Interviewer: What is the target, and where does the binder sit?

Designer: It is a putative DNA-binding transcriptional regulator from Kluyvera. The binder, a nanobody, is modelled on a patch where helix, strand and loop residues meet. Every structure and binding effect discussed here is computed rather than measured.

Interviewer: The target sequence is: MSNSLKTAAYQVWGKKPIQHHHIIMDAILPFVKVIDCHKNKKLNLVYSGQDVCYFLFEGYGAFCRNSDGLMLSNIRAPHIAGLNNVILPYGEEYYIRPEKECVVMMASTDKVKDVIADNNLWQSLAIILAYQSYEFSGMINRLTGRSSYELICNQILALMDEPEDIRLSITPAQYIMNKTLLSRSYVMKILARLKSSQKNHH

The starting nanobody is: EVQLVESGGGLVQAGGSLRLSCAASGSTFNGVLLRWYRQAPGKQRELVASIDQDGTTKYVDSVKGRFTISRDNAENTLYLQMNSLKPEDTAVYYCWDIWIRLRNPDYWGQGTQVTVSS

The two are predicted to dock like this:
Amino acid sequence: MSNSLKTAAYQVWGKKPIQHHHIIMDAILPFVKVIDCHKNKKLNLVYSGQDVCYFLFEGYGAFCRNSDGLMLSNIRAPHIAGLNNVILPYGEEYYIRPEKECVVMMASTDKVKDVIADNNLWQSLAIILAYQSYEFSGMINRLTGRSSYELICNQILALMDEPEDIRLSITPAQYIMNKTLLSRSYVMKILARLKSSQKNHH
Amino acid sequence: EVQLVESGGGLVQAGGSLRLSCAASGSTFNGVLLRWYRQAPGKQRELVASIDQDGTTKYVDSVKGRFTISRDNAENTLYLQMNSLKPEDTAVYYCWDIWIRLRNPDYWGQGTQVTVSS
């Protein structure tokens, strides 16, 4: 497949539906509450027992899994987190972690559903959810399509680029485990192998 | 079509004060989030102050205690009171409204020039 065909396929398939985000965001804007991103570093998609959506108008952040804090993807404005809950709630499985300089707003999922119904925005919802499904599939393929050895090597290189205070505050094994789903025993096995290989190399 | 009109800039001595105003033409100015930005020559536009629908304000550290953002919903106007002005406050000042930004992300008004002489 030529680079032109790959590029065209990516533009059609992986292109973020900016206009559909803006349509929903414009319709919900009278009903949102501004979130202080300096004060609120972790934004759960369930708040006081109620499903909520977060609207990232400017900036970037992370979409994370609650069970272990794994960053599943980077998010960048425009972005709507929790939009799937309009159709099928998933509970407390995920949260977002916006950067401090973001413009983030919140509305209850019930209000979002009412706004979509009242303005007949179901097509925009479907397009955004389809896009988010493709992003999630892409994340799974990247995490499961890499060898465990490759993942470990990439994280060793990433650790070497960290500031000295971080490098001195965390072991390589713990750093790798925080950034991957690999077991401690496997990580230690590979680290030992790399150390042995380096020592035996002439 | 909604336009933002900034005014109240001018030349002032260090230590002086200015009050900037921003009005929206062609519609009401009922933004959930309103902001002032500034752009000094050769620099990127930077956030100065914001005010939300609850009246909560935030400021960049360099202007805290000197600048006050406020809004008058009856007059459909956003203000920036600037006291104890310093030469580093010299810039073109712009207002910003989330509603206008969402609908026209490249839009900025003409701005109003503030020049602080030492």
């Amino acid at each position: 497949m030529s680079n032109s065909l790959k590029t065209a396929a990516y533009q059609v398939w992986g292109k973020k539906p900016i206009q559909h985000h803006h349509i929903i965001m414009d319709a919900i804007l009278p009903f949102v509450k501004v979130i202080d991103c300096h004060k609120n570093k972790k934004l759960n998609l369930v708040y006081s027992g109620q499903d909520v959506c977060y609207f990232l108008f400017e900036g970037y952040g992370a979409f994370c899994r609650n069970s272990d804090g794994l960053m599943l993807s980077n998010i960048r404005a425009p972005h709507i987190a929790g939009l799937n809950n309009v159709i099928l709630p998933y509970g407390e499985e995920y949260y977002i972690r916006p950067e401090k300089e973001c413009v983030v707003m919140m509305a209850s999922t019930d209000k979002v559903k009412d706004v979509i119904a009242d303005n007949n925005l179901w097509q925009s919802l479907a397009i955004i959810l389809a896009y988010q499904s493709y992003e999630f599939s892409g994340m799974i393929n990247r995490l499961t399509g890499r060898s465990s050895y490759e993942l470990i090597c990439n994280q060793i290189l990433a650790l070497m680029d960290e500031p000295e205070d971080i490098r001195l505050s965390i072991t390589p094994a713990q750093y790798i485990m925080n950034k991957t789903l690999l077991s401690r025993s496997y990580v230690m096995k590979i680290l030992a192998r790399l150390k042995s290989s380096q020592k035996n190399h002439h | 079509e909604v336009q933002l009109v900034e005014s109240g800039g001018g030349l002032v001595q260090a230590g002086g004060s200015l009050r900037l105003s921003c009005a929206a033409s062609g519609s009401t100015f009922n933004g959930v989030l309103l902001r002032w930005y500034r752009q000094a020559p050769g620099k990127q536009r930077e956030l100065v102050a914001s005010i939300d629908q609850d009246g909560t304000t935030k400021y960049v550290d360099s202007v805290k205690g000197r600048f006050t953002i406020s809004r008058d919903n009856a007059e459909n106007t956003l203000y920036l009171q600037m006291n104890s002005l310093k030469p580093e406050d010299t810039a073109v000042y712009y207002c910003w409204d989330i509603w206008i930004r969402l609908r026209n992300p490249d839009y900025w008004g003409q701005g109003t020039q503030v020049t602080v002489s030492s």

Which residues form the site?

Designer: Numbering runs sequentially along each chain, with no antibody scheme. The target offers helical H22, M25, D26 and L29, strand residues F57, E58, V103 and M105, and loop residues V32, V34, D36 and P78. It is a largely hydrophobic surface with a few acids.

Interviewer: The first step edits the binder's CDR3 with I98L. What happens?

Designer: I98 rests against target L29, F57 and M105. With leucine, predicted affinity falls sharply, and no reliable binding pose emerges. The two residues are the same size, so shape probably matters: isoleucine branches next to the backbone, leucine one carbon farther out.

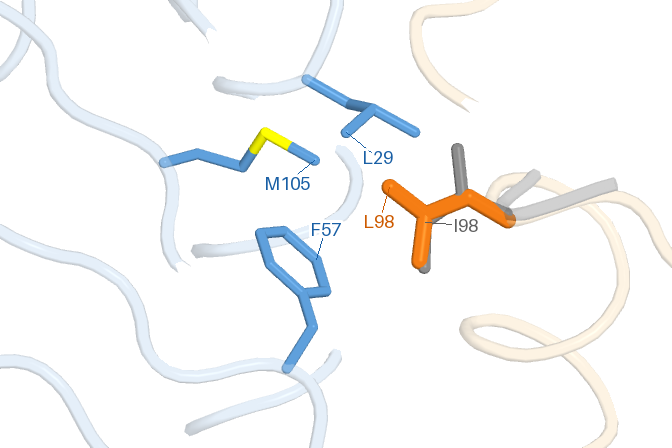
Binder edit I98L, with the old side chain in gray, the new one in orange, and target L29, F57 and M105 in blue. Only one of the repeated predictions is pictured each time, with dashes for its possible hydrogen bonds; the text counts only contacts that most of the models share.

Interviewer: What about L102Y, in the same loop?

Designer: L102 touches target H22, M25, D26 and F57. Tyrosine is superior by the score, and this design becomes the current lead. The ring keeps the packing against H22, M25 and F57, while new hydrogen bonds reach the side chain and backbone of D26. These likely outweigh a lost contact between binder D52 and target V34.

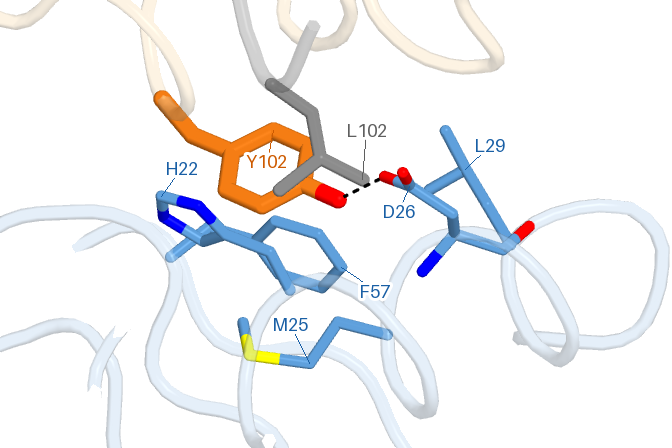
L102Y beside target H22, M25, D26, L29 and F57.

Interviewer: How does Y102L fare together with R103L?

Designer: Y102 hydrogen bonds to target D26, and R103 forms a salt bridge with that same acid. The pair is predicted to diminish binding greatly, leaving no dependable pose. Leucines can supply neither interaction, a plausible cause, though this step cannot divide the blame.

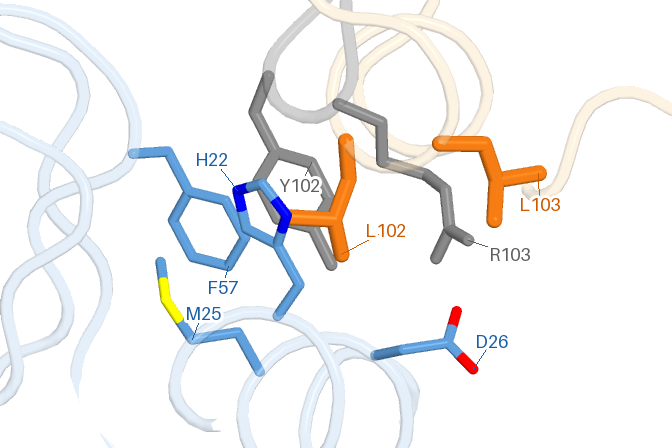
Y102L and R103L with target H22, M25, D26 and F57.

Interviewer: And R103V alone?

Designer: This replaces the arginine paired with target D26 while keeping binder Y102. Predicted affinity falls steeply, and the nanobody cannot be placed with confidence. Valine is short and uncharged, which suggests that arginine's reach and charge matter even with the tyrosine present.

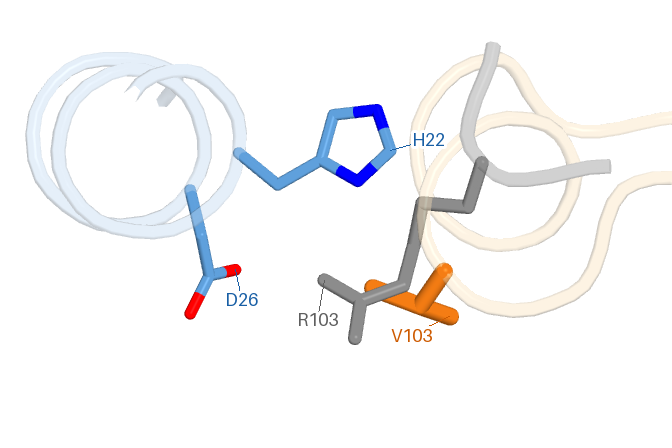
R103V near target H22 and D26.

Interviewer: What comes of V32F in CDR1 with Q53F in CDR2?

Designer: Binder V32 lies against target L29 and M105, and Q53 hydrogen bonds to the backbone of the target's own V32. The result is far inferior by the score, with no trustworthy pose. The rings may crowd the surface, and phenylalanine's side chain cannot make that hydrogen bond. Either edit could be responsible.

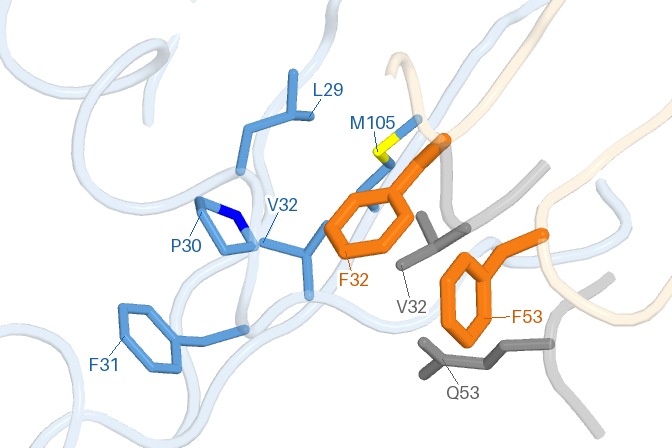
V32F and Q53F with target L29, P30, F31, V32 and M105.

Interviewer: The next step combines R35F and W96F. Where do they sit?

Designer: R35 in CDR1 just grazes target V103, while W96 in CDR3 packs against it. Predicted affinity falls. F35 now leans on V103 and binder W99 gains a hydrogen bond to target D26, but F96 has no lasting contact. The gains apparently fail to replace what the original pair provides.

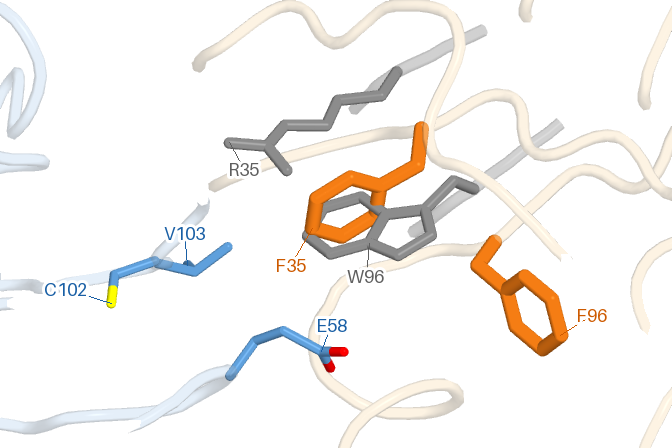
R35F and W96F near target E58, C102 and V103.

Interviewer: What does R35T do by itself?

Designer: Again, the arginine only brushes target V103. Threonine is predicted to diminish binding severely. It makes no stable target contact, and binder W96 loses V103, although binder D52 regains target V34. R35 may therefore act indirectly, helping to hold neighbouring side chains in place.

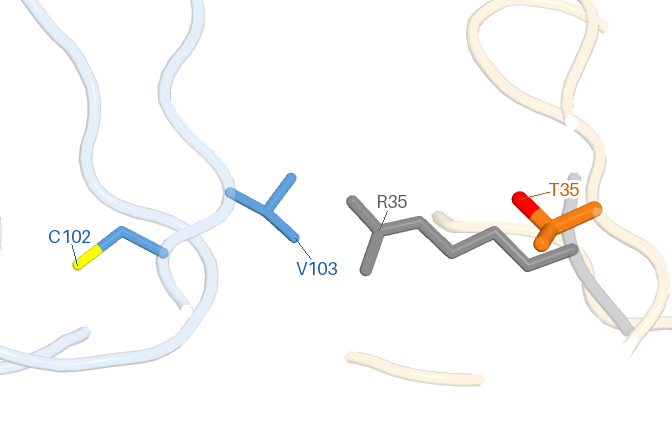
R35T alongside target C102 and V103.

Interviewer: And D54S, in CDR2?

Designer: D54 makes only glancing contact with target K33. Predicted affinity is essentially unchanged, so the current lead keeps aspartate. Serine has no consistent partner on the target, and this peripheral position seems to contribute little.

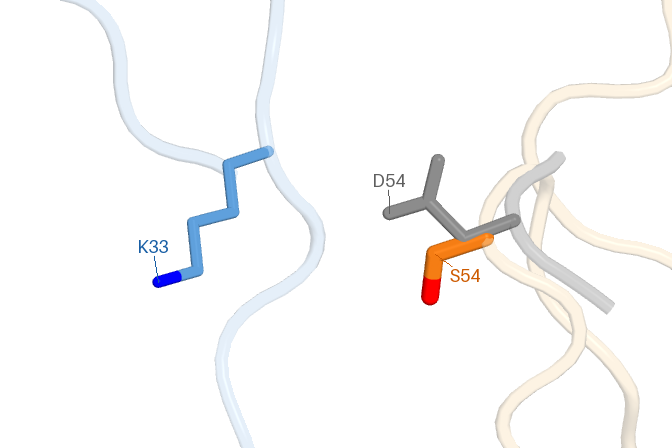
D54S next to target K33.

Interviewer: How about R35K with Y102R?

Designer: R35 skims target V103, while Y102 sits against target H22, M25 and F57 and bonds to D26. This design is far inferior by the score and yields no convincing pose. Arginine could in principle pair with D26, but may fill the ring's space poorly. The lysine's share is unknown.

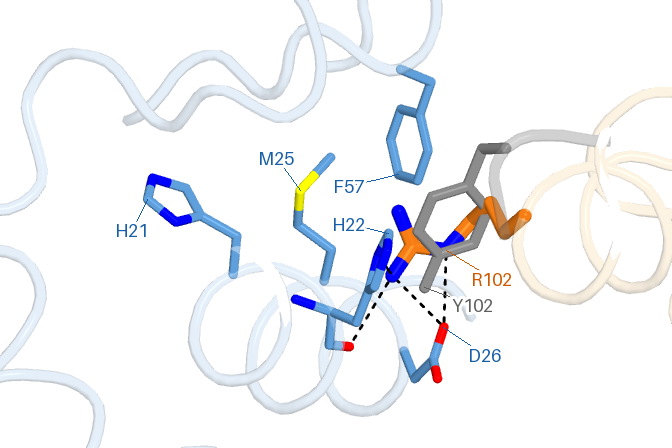
Y102R among target H21, H22, M25, D26 and F57.

Interviewer: What follows from Q53N with W99Y?

Designer: Q53 bonds to the backbone of target V32, and W99 in CDR3 covers target D26 and L29. Predicted affinity rises, and both edits join Y102 in the current lead. N53 and Y99 preserve those contacts. Elsewhere, binder V32 gains contact with target V32, and binder L33 loses target M105. Smaller side chains may let the loops settle better, but neither edit can be credited separately.

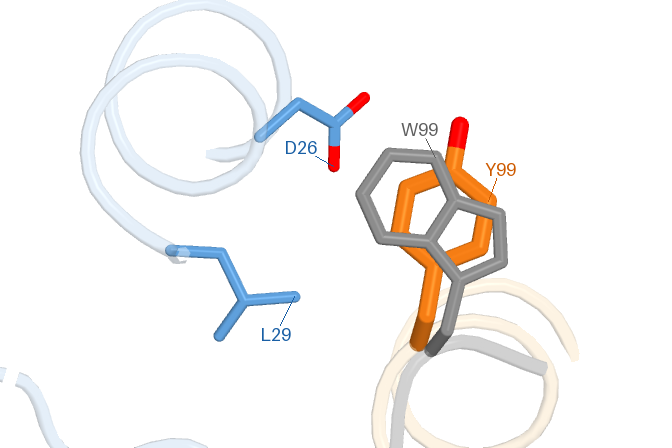
W99Y with target D26 and L29.

Interviewer: On that background, what does R103N do?

Designer: R103 still makes its salt bridge to target D26. Asparagine is predicted to diminish binding heavily, and the pose becomes uncertain. A neutral polar residue fares poorly just as valine does, strengthening the inference that this position needs a long, positive side chain.

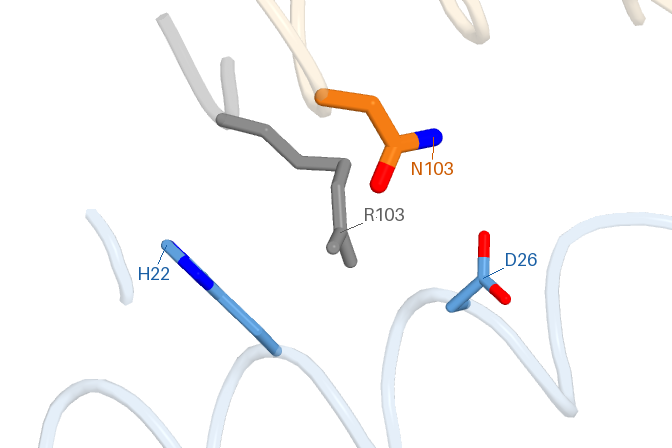
R103N beside target H22 and D26.

Interviewer: And I98V?

Designer: In the current lead, I98 contacts target F57, V103 and M105. Valine is predicted to boost binding and is carried forward. It keeps F57 and M105 and gives up V103, so contacts alone do not explain the gain. Valine shares isoleucine's branching next to the backbone, which leucine lacks, and perhaps fits a tight space more easily.

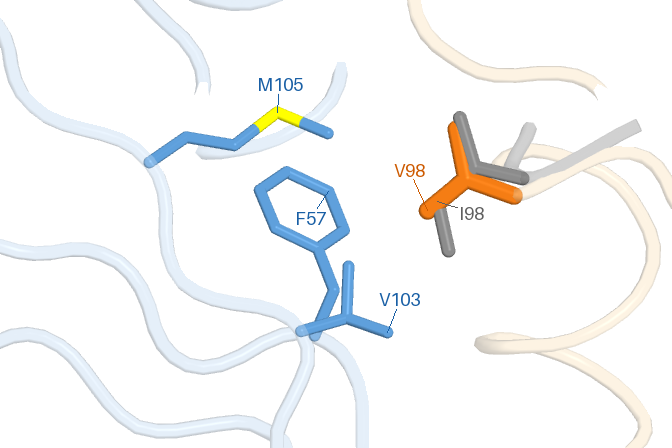
I98V against target F57, V103 and M105.

Interviewer: What happens with K58R and Y102F together?

Designer: K58 in CDR2 forms a salt bridge with target D36. Y102 now packs against target H22, M25, F57 and P78, hydrogen bonding to D26 and the H22 backbone. The pair is inferior by the score. R58 retains the salt bridge and F102 the packing, but both hydrogen bonds disappear. The missing hydroxyl is the likelier cause, though K58R may contribute.

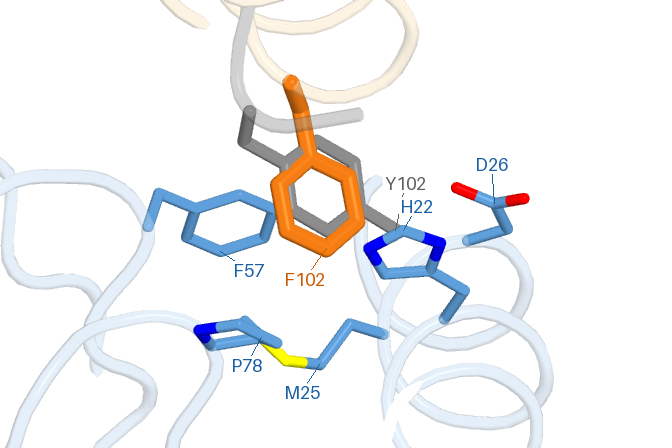
Y102F amid target H22, M25, D26, F57 and P78.

Interviewer: How does Y102W compare?

Designer: It replaces the same tyrosine, with its packing and its bonds to target H22 and D26. Predicted affinity falls a long way. Tryptophan keeps the packing partners and a bond to D26, but the H22 backbone bond goes, and binder W96 loses target V103. The larger ring may push CDR3 out of position.

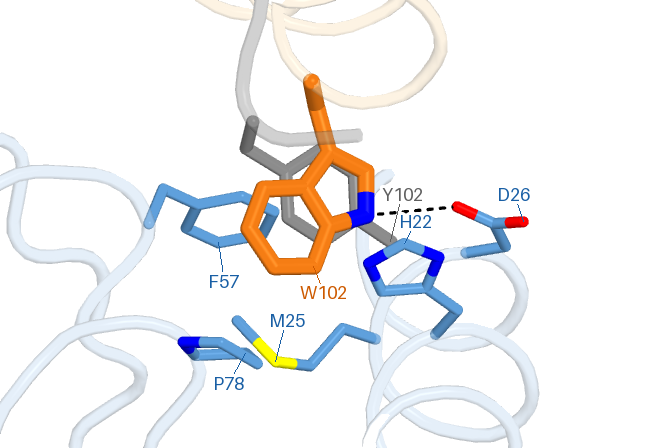
Y102W with target H22, M25, D26, F57 and P78.

Interviewer: What about D52E, in CDR2?

Designer: D52 rests on target V34. The edit comes out about level by the score and is not kept. Glutamate touches the same valine, so the extra carbon seems to be tolerated without adding anything.

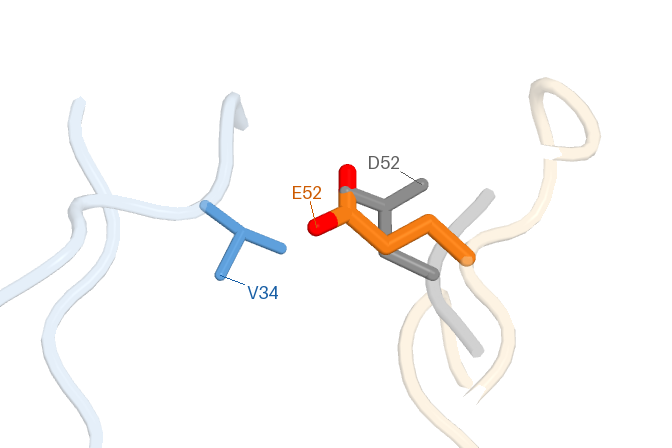
D52E beside target V34.

Interviewer: And Y102L on its own?

Designer: Y102 lies among target H22, M25, F57 and P78, bonded to H22 and D26. Returning to leucine is far inferior by the score. It touches H22, M25, D26 and F57 and bonds to H22 through its own backbone, while binder V98 gains target L29. However, the P78 contact and the D26 hydrogen bond are gone. Tyrosine probably suits this spot by combining a moderately sized ring with a polar tip.

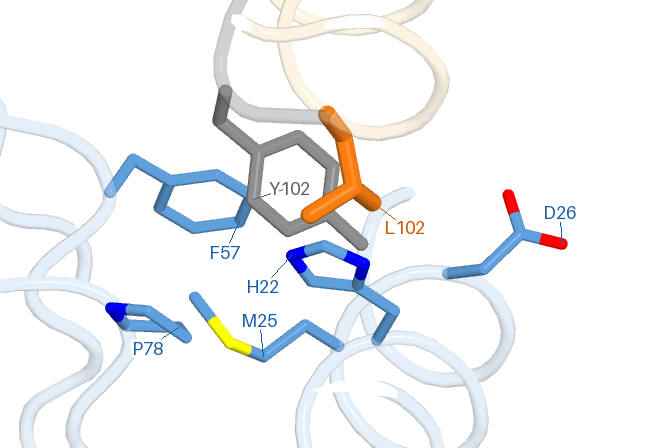
Y102L among target H22, M25, D26, F57 and P78.

Interviewer: Which design is best overall?

Designer: The one carrying Q53N, I98V, W99Y and L102Y. It is far superior to the start by the score, and its interface is predicted with confidence. Its sequence is: EVQLVESGGGLVQAGGSLRLSCAASGSTFNGVLLRWYRQAPGKQRELVASIDNDGTTKYVDSVKGRFTISRDNAENTLYLQMNSLKPEDTAVYYCWDVYIRYRNPDYWGQGTQVTVSS

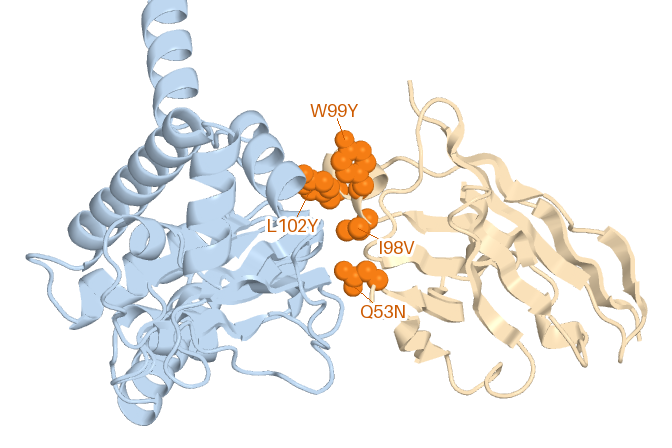
The whole final complex, with the target in pale blue, the binder in pale orange, and side chains that differ from the start as orange spheres.

Interviewer: So what does this target want from a binder?

Designer: The predictions favor an interface carried mainly by CDR3, with closely fitted hydrophobic packing and polar partners for target D26. That means tyrosine at binder position 102, to pack and hydrogen bond at once, and arginine at 103 for the salt bridge. Small, branched valine at 98 suits target F57 and M105, an aromatic at 99 covers target D26 and L29, and tryptophan at 96 meets target V103.

Around that core, they favor binder V32 against target L29, V32 and M105, an amide at 53 for the target backbone, and a positive charge at 58 for target D36. Binder R35 is best retained despite its scant contact, while 52 and 54 tolerate the modest edits tried.

They disfavor removing the charge at 103, leucine at 98, threonine at 35, leucine or tryptophan at 102, and paired phenylalanines at 32 and 53 or at 35 and 96. Although the site is largely hydrophobic, predicted binding appears to depend more on shape and well-placed polar groups than on added hydrophobic bulk.